Designing a minibinder against an Aureispira SRPBCC protein

How do you grip a patch of tryptophan, leucine and methionine? Such side chains offer plenty of greasy surface but few polar handles, so a binder must match their shape while finding partners for any polar atoms it buries. That is the problem posed by this site on an SRPBCC domain-containing protein from an unclassified Aureispira. All structures and binding outcomes here are computed, not measured.

Target sequence: MKSCHTQTIINAPISKVWAILTDFDRYPEWNPLVGKVWGTVKEGRIVFAHILPLKNVFPIQIISLKKQQKIVWKGTLLNASIMMGEHYYELKDLGNNQTELQHGERFSGWASQWLNGWMLTKLQDSYKYHNQKLKIIAEQGTL

Starting binder: MKMTEEQREALERMRRILIRLLRDNSGFSEDERAFLRVLLYIIETWLESGEVDEFVFGYAAQAVTALDRKSR

Predicted structure:
């Protein structure tokens, strides 16, 4: 299984980090990975999201949306046996107005075998960049 | 991103390989053929527009090479 994973400590309360991550309408203002989202974001629902590095709109399914805990969604190419990406945010309240963010993606399906180490490193770097943008907003309140 | 001459030549080679693989279709499952058609569509779109995504280009090059070897 191919994957990338990042961890970032954000000096802001978990409720504030959660509010930013779940304000999907404002993603275009700060989020370098996901722009506009169309549809109702609820567990089990399919929405359409502008995936900025891919310069295109894709259907994604909301797998988990647990308040101040995690957001998980998945996208597939044709079907999950061919290729599926499961994208996750996981939050942990560290106390002292600090939040731990785990942010990454797990890839499966036989076509994922052609995601090589260079590509996975590029993805991890882009996820780190996303995390820094989120950190700035959460700690300062603006971009 | 504007396509370089090297990228265009590589895409033309990948296109010819994909057309042959789809025509001959021996040994490929229905899912594999669907995937080949998606790759071909993407490559033809890039050749038409003259623009390419470098990340997806690297992925496509590896996928086409591997699927071509499987067919032999």
């Amino acid at each position: 299984m191919k994957s990338c994973h990042t961890q970032t400590i954000i000096n802001a309360p978990i409720s504030k980090v959660w509010a930013i991550l779940t304000d999907f309408d404002r993603y275009p203002e700060w989020n370098p990975l996901v722009g506009k989202v169309w549809g109702t974001v609820k567990e089990g629902r399919i929405v359409f999201a502008h995936i900025l590095p891919l310069k295109n709109v894709f259907p994604i399914q909301i797998i988990s949306l647990k308040k101040q805990q995690k957001i998980v969604w998945k996208g597939t190419l044709l079907n999950a046996s061919i290729m599926m990406g499961e994208h996750y945010y996981e939050l942990k309240d560290l106390g002292n107005n600090q939040t731990e963010l785990q942010h990454g993606e797990r890839f499966s399906g036989w076509a994922s075998q052609w995601l090589n180490g260079w590509m996975l490193t590029k993805l991890q770097d882009s996820y780190k960049y996303h995390n820094q943008k989120l950190k700035i907003i959460a700690e300062q309140g603006t971009l | 991103m504007k396509m370089t001459e090297e990228q265009r030549e590589a895409l033309e080679r990948m296109r010819r390989i994909l057309i042959r693989l789809l025509r001959d279709n021996s040994g490929f499952s229905e899912d594999e053929r669907a995937f080949l058609r998606v790759l071909l569509y993407i490559i033809e779109t890039w050749l038409e527009s003259g623009e390419v995504d470098e990340f997806v280009f690297g992925y496509a090059a590896q996928a086409v090479t591997a699927l071509d070897r499987k067919s032999r």

The 72-residue binder meets the target with its second helix (positions 31 to 38) and its third (55 to 67). Residues numbered above 72 belong to the target, and the rest are the binder's unless stated otherwise. Each round modifies the baseline, the best design so far.

Problem: In helix 3, F55 rests on M119 and L123, and A66 on W114. Is F55M + A66Y a predicted upgrade or downgrade?

Solution: A downgrade. Both new side chains keep the same partners, so the contacts alone don't explain the loss.

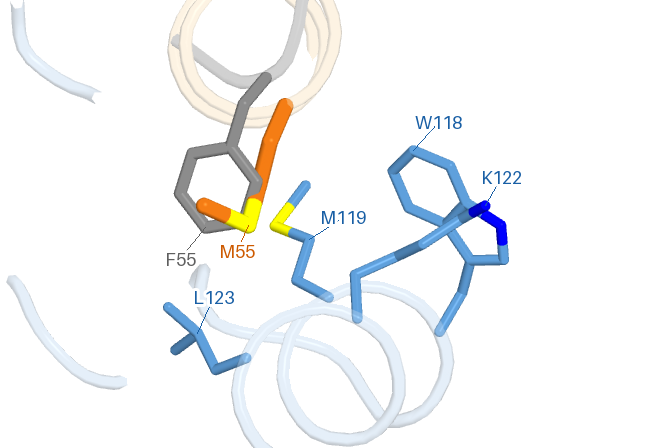
F55M near target W118, M119, K122 and L123, with the old side chain gray, the new one orange and the target blue. Dashes in these pictures mark polar contacts in a single prediction; a bond that most other predictions lack is treated as absent in the text.

Problem: E30 in helix 2 has no lasting target contact, while Q62 in helix 3 lies against W114 and N116. Is E30R + Q62N expected to enhance affinity, reduce it or be neutral?

Solution: Enhance it, and this becomes the baseline. R30 also stays clear of the target, but N62 hydrogen-bonds to the backbone of W114. The shorter amide probably suits that spot, though the pair isn't tested separately.

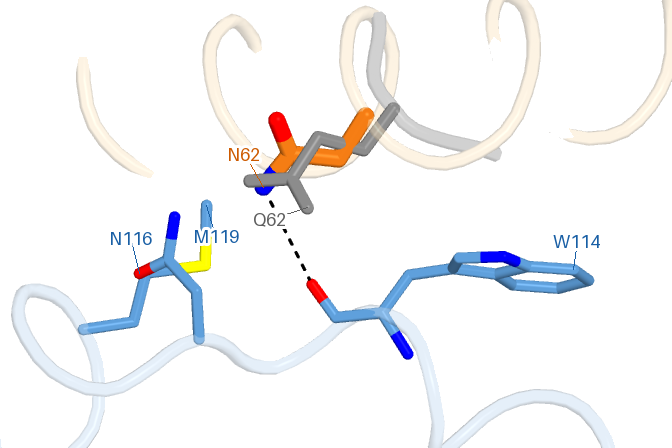
Q62N beside target W114, N116 and M119.

Problem: D31 in helix 2 hydrogen-bonds to N79 and touches I82. Y59 in helix 3 bonds to the A111 backbone amid W114, L115 and M119, and N62 bonds to the W114 backbone. What is the predicted effect of D31E + Y59F + N62R?

Solution: Binding suffers badly. E31 loses the N79 bond and F59 the A111 bond, while R62 keeps its backbone link. No single substitution can be blamed.

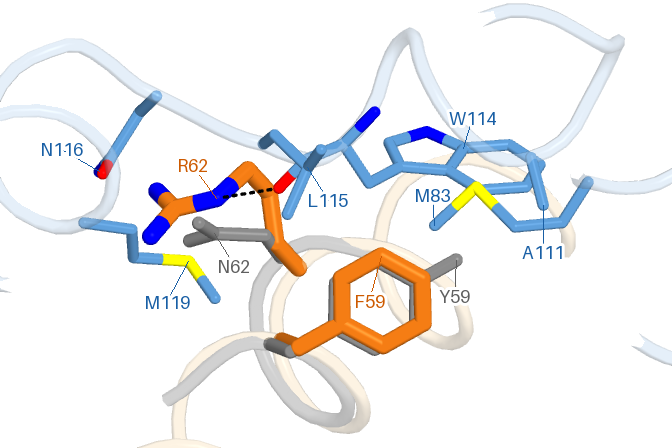
Y59F and N62R among target M83, A111, W114, L115, N116 and M119.

Problem: N62 offers its amide to the W114 backbone. Does the model make N62F an upgrade or a downgrade?

Solution: A large downgrade. F62 lies against W114 and M119 but cannot make the hydrogen bond, and D31 loses its bond to N79. Added grease seems a poor trade here.

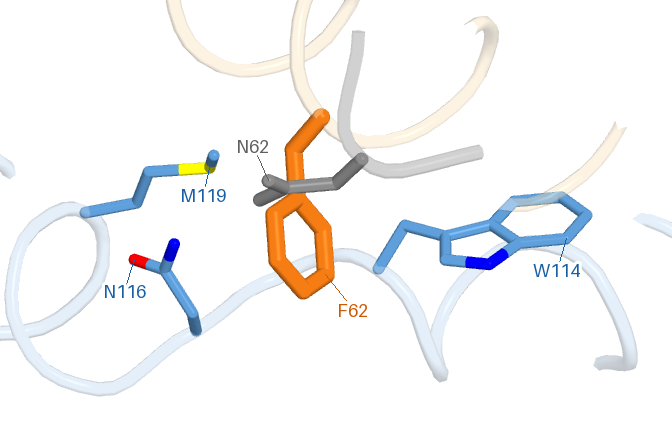
N62F beside target W114, N116 and M119.

Problem: F55 touches M119 and L123, and L67, late in helix 3, touches W110 and W114. How would you classify the predicted affinity change for F55I + L67F?

Solution: About neutral, so the baseline stays. I55 touches M119 and K122, and F67 keeps both tryptophans. A new salt bridge from binder E51 to target K55 brings no evident net gain.

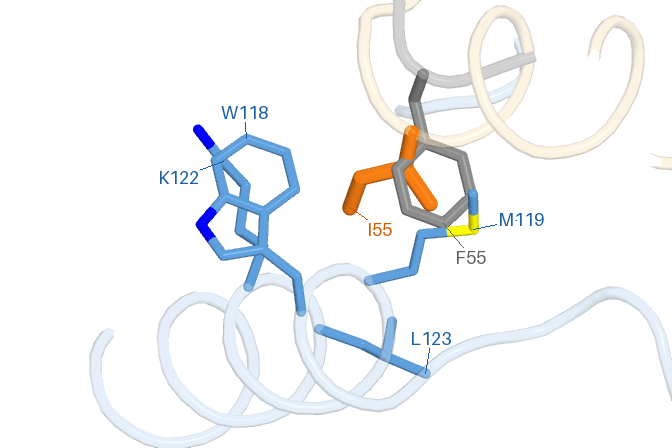
F55I near target W118, M119, K122 and L123.

Problem: F55 covers M119 and L123, while nearby G58 only grazes M119. What does F55Q + G58D do to modelled binding?

Solution: It suffers severely, and the model finds no reliable placement for the binder. Putting an amide and a charge against nonpolar surface is a plausible cause.

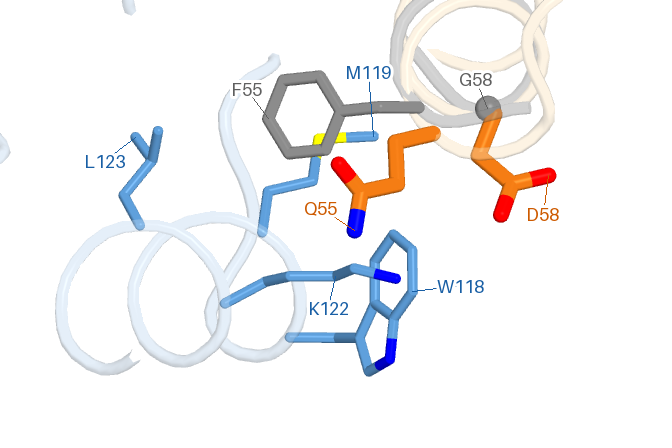
F55Q and G58D overlaid on the earlier design's pose, near target W118, M119, K122 and L123.

Problem: In helix 3, E54 makes no steady contact, Y59 bonds to the A111 backbone, and A66 touches W114. Is E54D + Y59F + A66S a predicted upgrade or downgrade?

Solution: An upgrade, and all three carry forward. D54 remains unengaged. F59 trades its hydrogen bond for packing on M83 and A111, and S66 adds a hydrogen bond to W114. Either could help, and Y59F evidently isn't harmful in every setting.

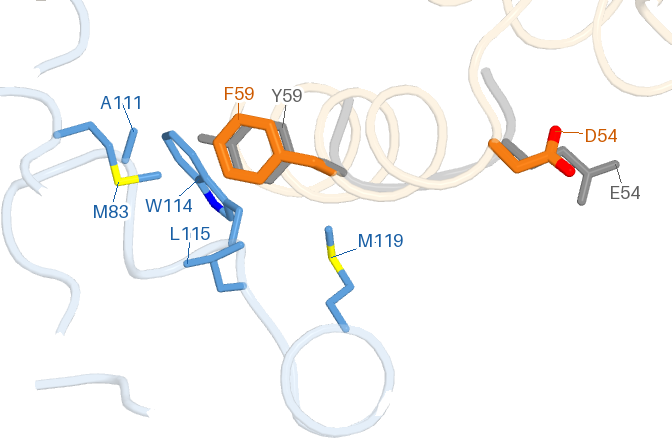
Y59F and E54D, with target M83, A111, W114, L115 and M119.

Problem: F55 now spans M119, K122 and L123. Should F55I alone raise, lower or preserve computed affinity?

Solution: Lower it. I55 loses M119, and F59 slips off M83 and M119. The smaller, branched side chain may support this cluster less well, although it was tolerated alongside L67F on an earlier baseline.

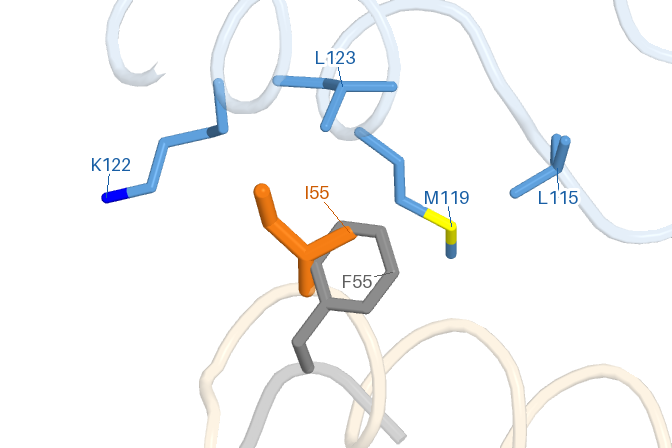
F55I near target L115, M119, K122 and L123.

Problem: E32 in helix 2 leans on W110. What is the predicted effect of E32L?

Solution: Binding is essentially unaltered, and E32 stays. Leucine touches the same ring, suggesting that glutamate's carbon stem already does the job.

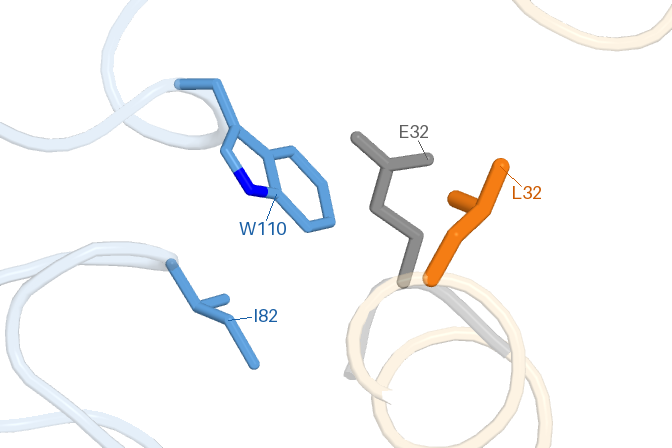
E32L beside target I82 and W110.

Problem: V56 in helix 3 brushes target L54, and L67 touches W110 and W114. Is V56I + L67F an expected upgrade or downgrade?

Solution: A downgrade. I56 settles against target L54 and F67 retains both tryptophans, so the contacts offer no clear reason.

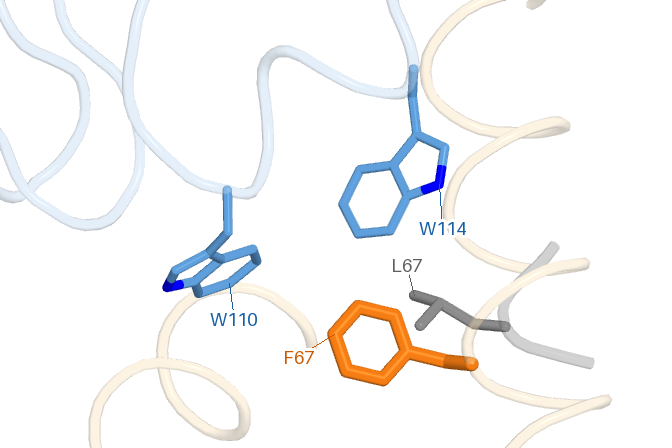
L67F against target W110 and W114.

Problem: V38 in helix 2 only skims L78. Is V38L predicted to be affinity-enhancing, affinity-reducing or neutral?

Solution: Affinity-enhancing, and it joins the baseline. L38 packs against L77. Leucine's longer reach likely improves the fit, and it also favors helices more than valine does.

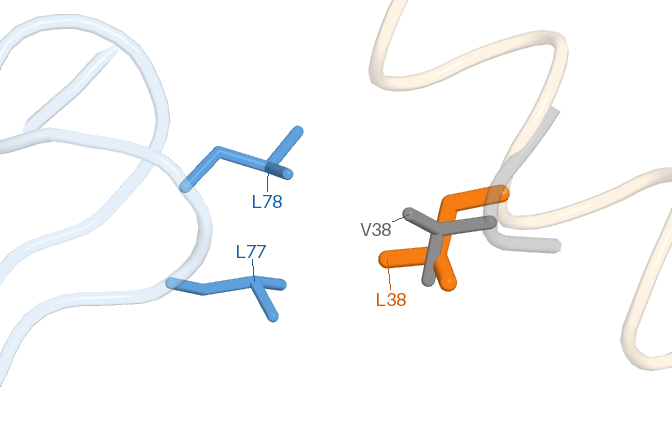
V38L beside target L77 and L78.

Problem: L38 contacts L77, and F55 contacts M119, K122 and L123. How does modelled binding respond to L38V + F55K?

Solution: Very unfavorably. V38 touches L77 and L78, but position 55 and F59 both lose M119. Besides undoing the last gain, this puts a positive charge next to K122, which probably adds to the cost.

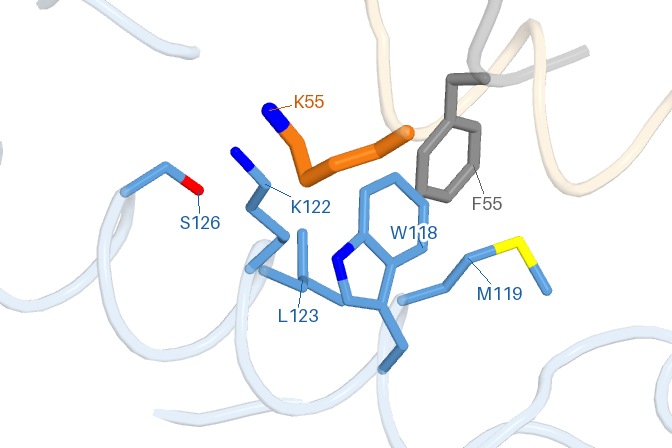
F55K near target W118, M119, K122, L123 and S126.

Problem: T45 in helix 2 has no regular target partner, F55 sits on M119, K122 and L123, and L67 sits on W110 and W114. Is T45R + F55I + L67F a predicted upgrade or downgrade?

Solution: A downgrade. R45 finds no partner, and I55 and F67 keep theirs. However, F59 loses M119 and S66 its bond to W114, hinting that helix 3 seats less well.

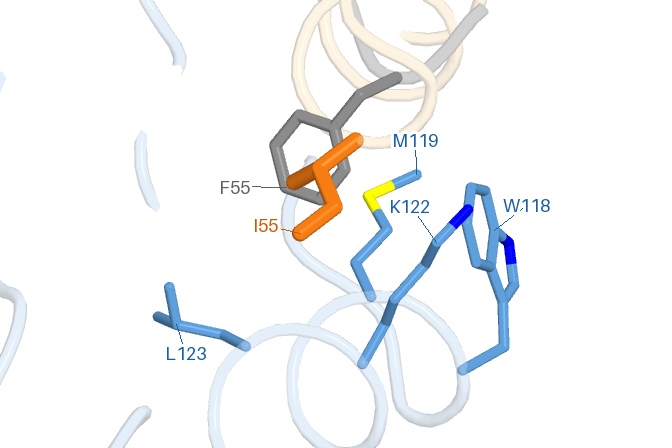
F55I near target W118, M119, K122 and L123.

Problem: N62 now both packs against W114 and bonds to its backbone. On this baseline, how does N62F classify for predicted affinity?

Solution: Affinity-reducing. F62 touches W114 and N116 but again gives up the hydrogen bond, the likely cause of the loss.

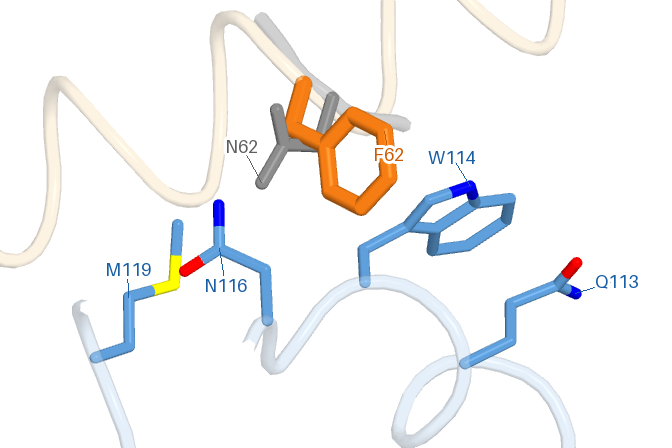
N62F beside target Q113, W114, N116 and M119.

Problem: E6 in helix 1 and V56 lack steady target contacts, while F55 meets M119, K122 and L123. What is the computed effect of E6R + F55I + V56I?

Solution: Binding suffers. R6 stays unengaged and I56 reaches target L54, but I55 misses L123. Reduced coverage at 55 may contribute.

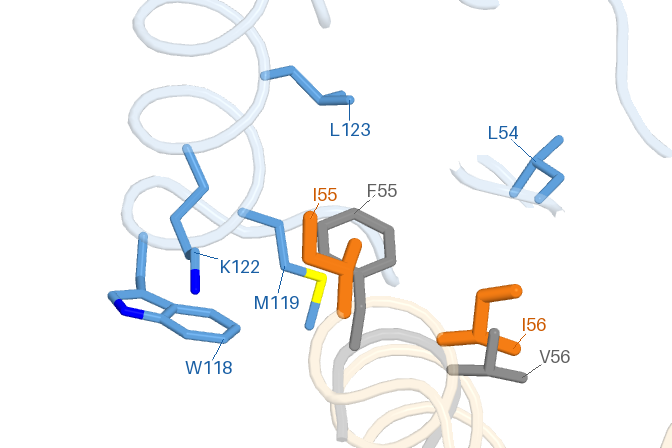
F55I and V56I, with target L54, W118, M119, K122 and L123.

Problem: S66 nestles against W114 and hydrogen-bonds to it. Is S66R a predicted upgrade or downgrade?

Solution: A steep downgrade. R66 still touches W114, but the hydrogen bond goes, as does N62's packing on that residue. A long, charged side chain probably crowds this spot.

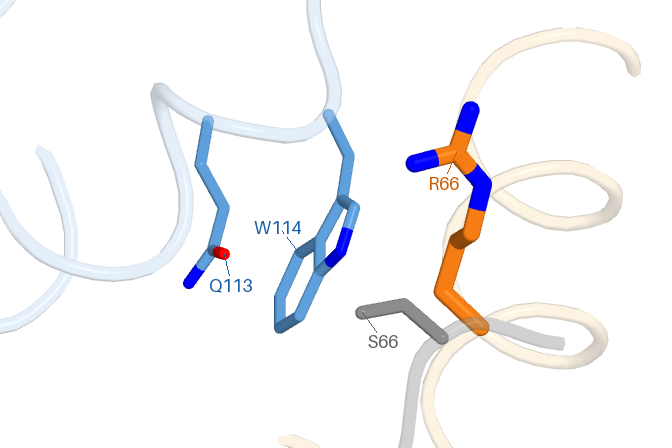
S66R beside target Q113 and W114.

Problem: F55 lies across M119, K122 and L123, and D68 in helix 3 makes no consistent contact. Does F55I + D68Y enhance, reduce or preserve expected affinity?

Solution: It reduces it. Y68 gains no partner, and both I55 and F59 miss M119. New salt bridges, from binder E51 to target K55 and binder D54 to K122, apparently fail to compensate.

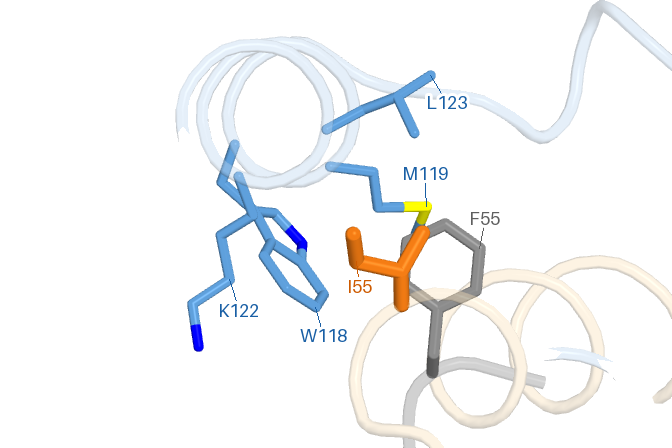
F55I near target W118, M119, K122 and L123.

The best design carries E30R + V38L + E54D + Y59F + Q62N + A66S. It is predicted to bind far better than the start, with a confidently modelled interface.

Final binder: MKMTEEQREALERMRRILIRLLRDNSGFSRDERAFLRLLLYIIETWLESGEVDDFVFGFAANAVTSLDRKSR

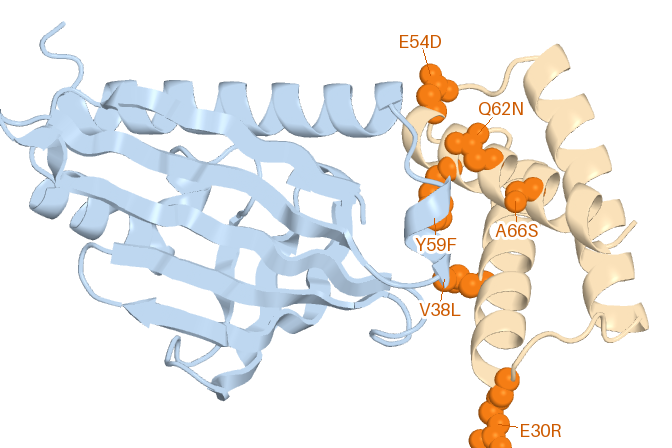
The final complex, with the target pale blue, the binder pale orange and the side chains changed from the start as orange spheres.

So what does this target want? The predictions favor a nonpolar core built around W114. F59 covers that residue along with M83, A111, L115 and M119, while A63 and L67 flank it. F35, never varied, reaches from L77, L78 and I82 to W110 and W114. Leucine is preferred to valine at 38, and no replacement improves on phenylalanine at 55.

Beside that core, the predictions favor short polar side chains: N62 for the backbone of W114, S66 for a second hydrogen bond to that residue, and D31 for N79. Position 32 accepts either glutamate or leucine against W110. Avoid bulk at 62 and 66, and be wary of polar or charged groups at 55 and 58. Phenylalanine at 67, isoleucine at 56 and the extra salt bridges at the rim never appear in an improved design.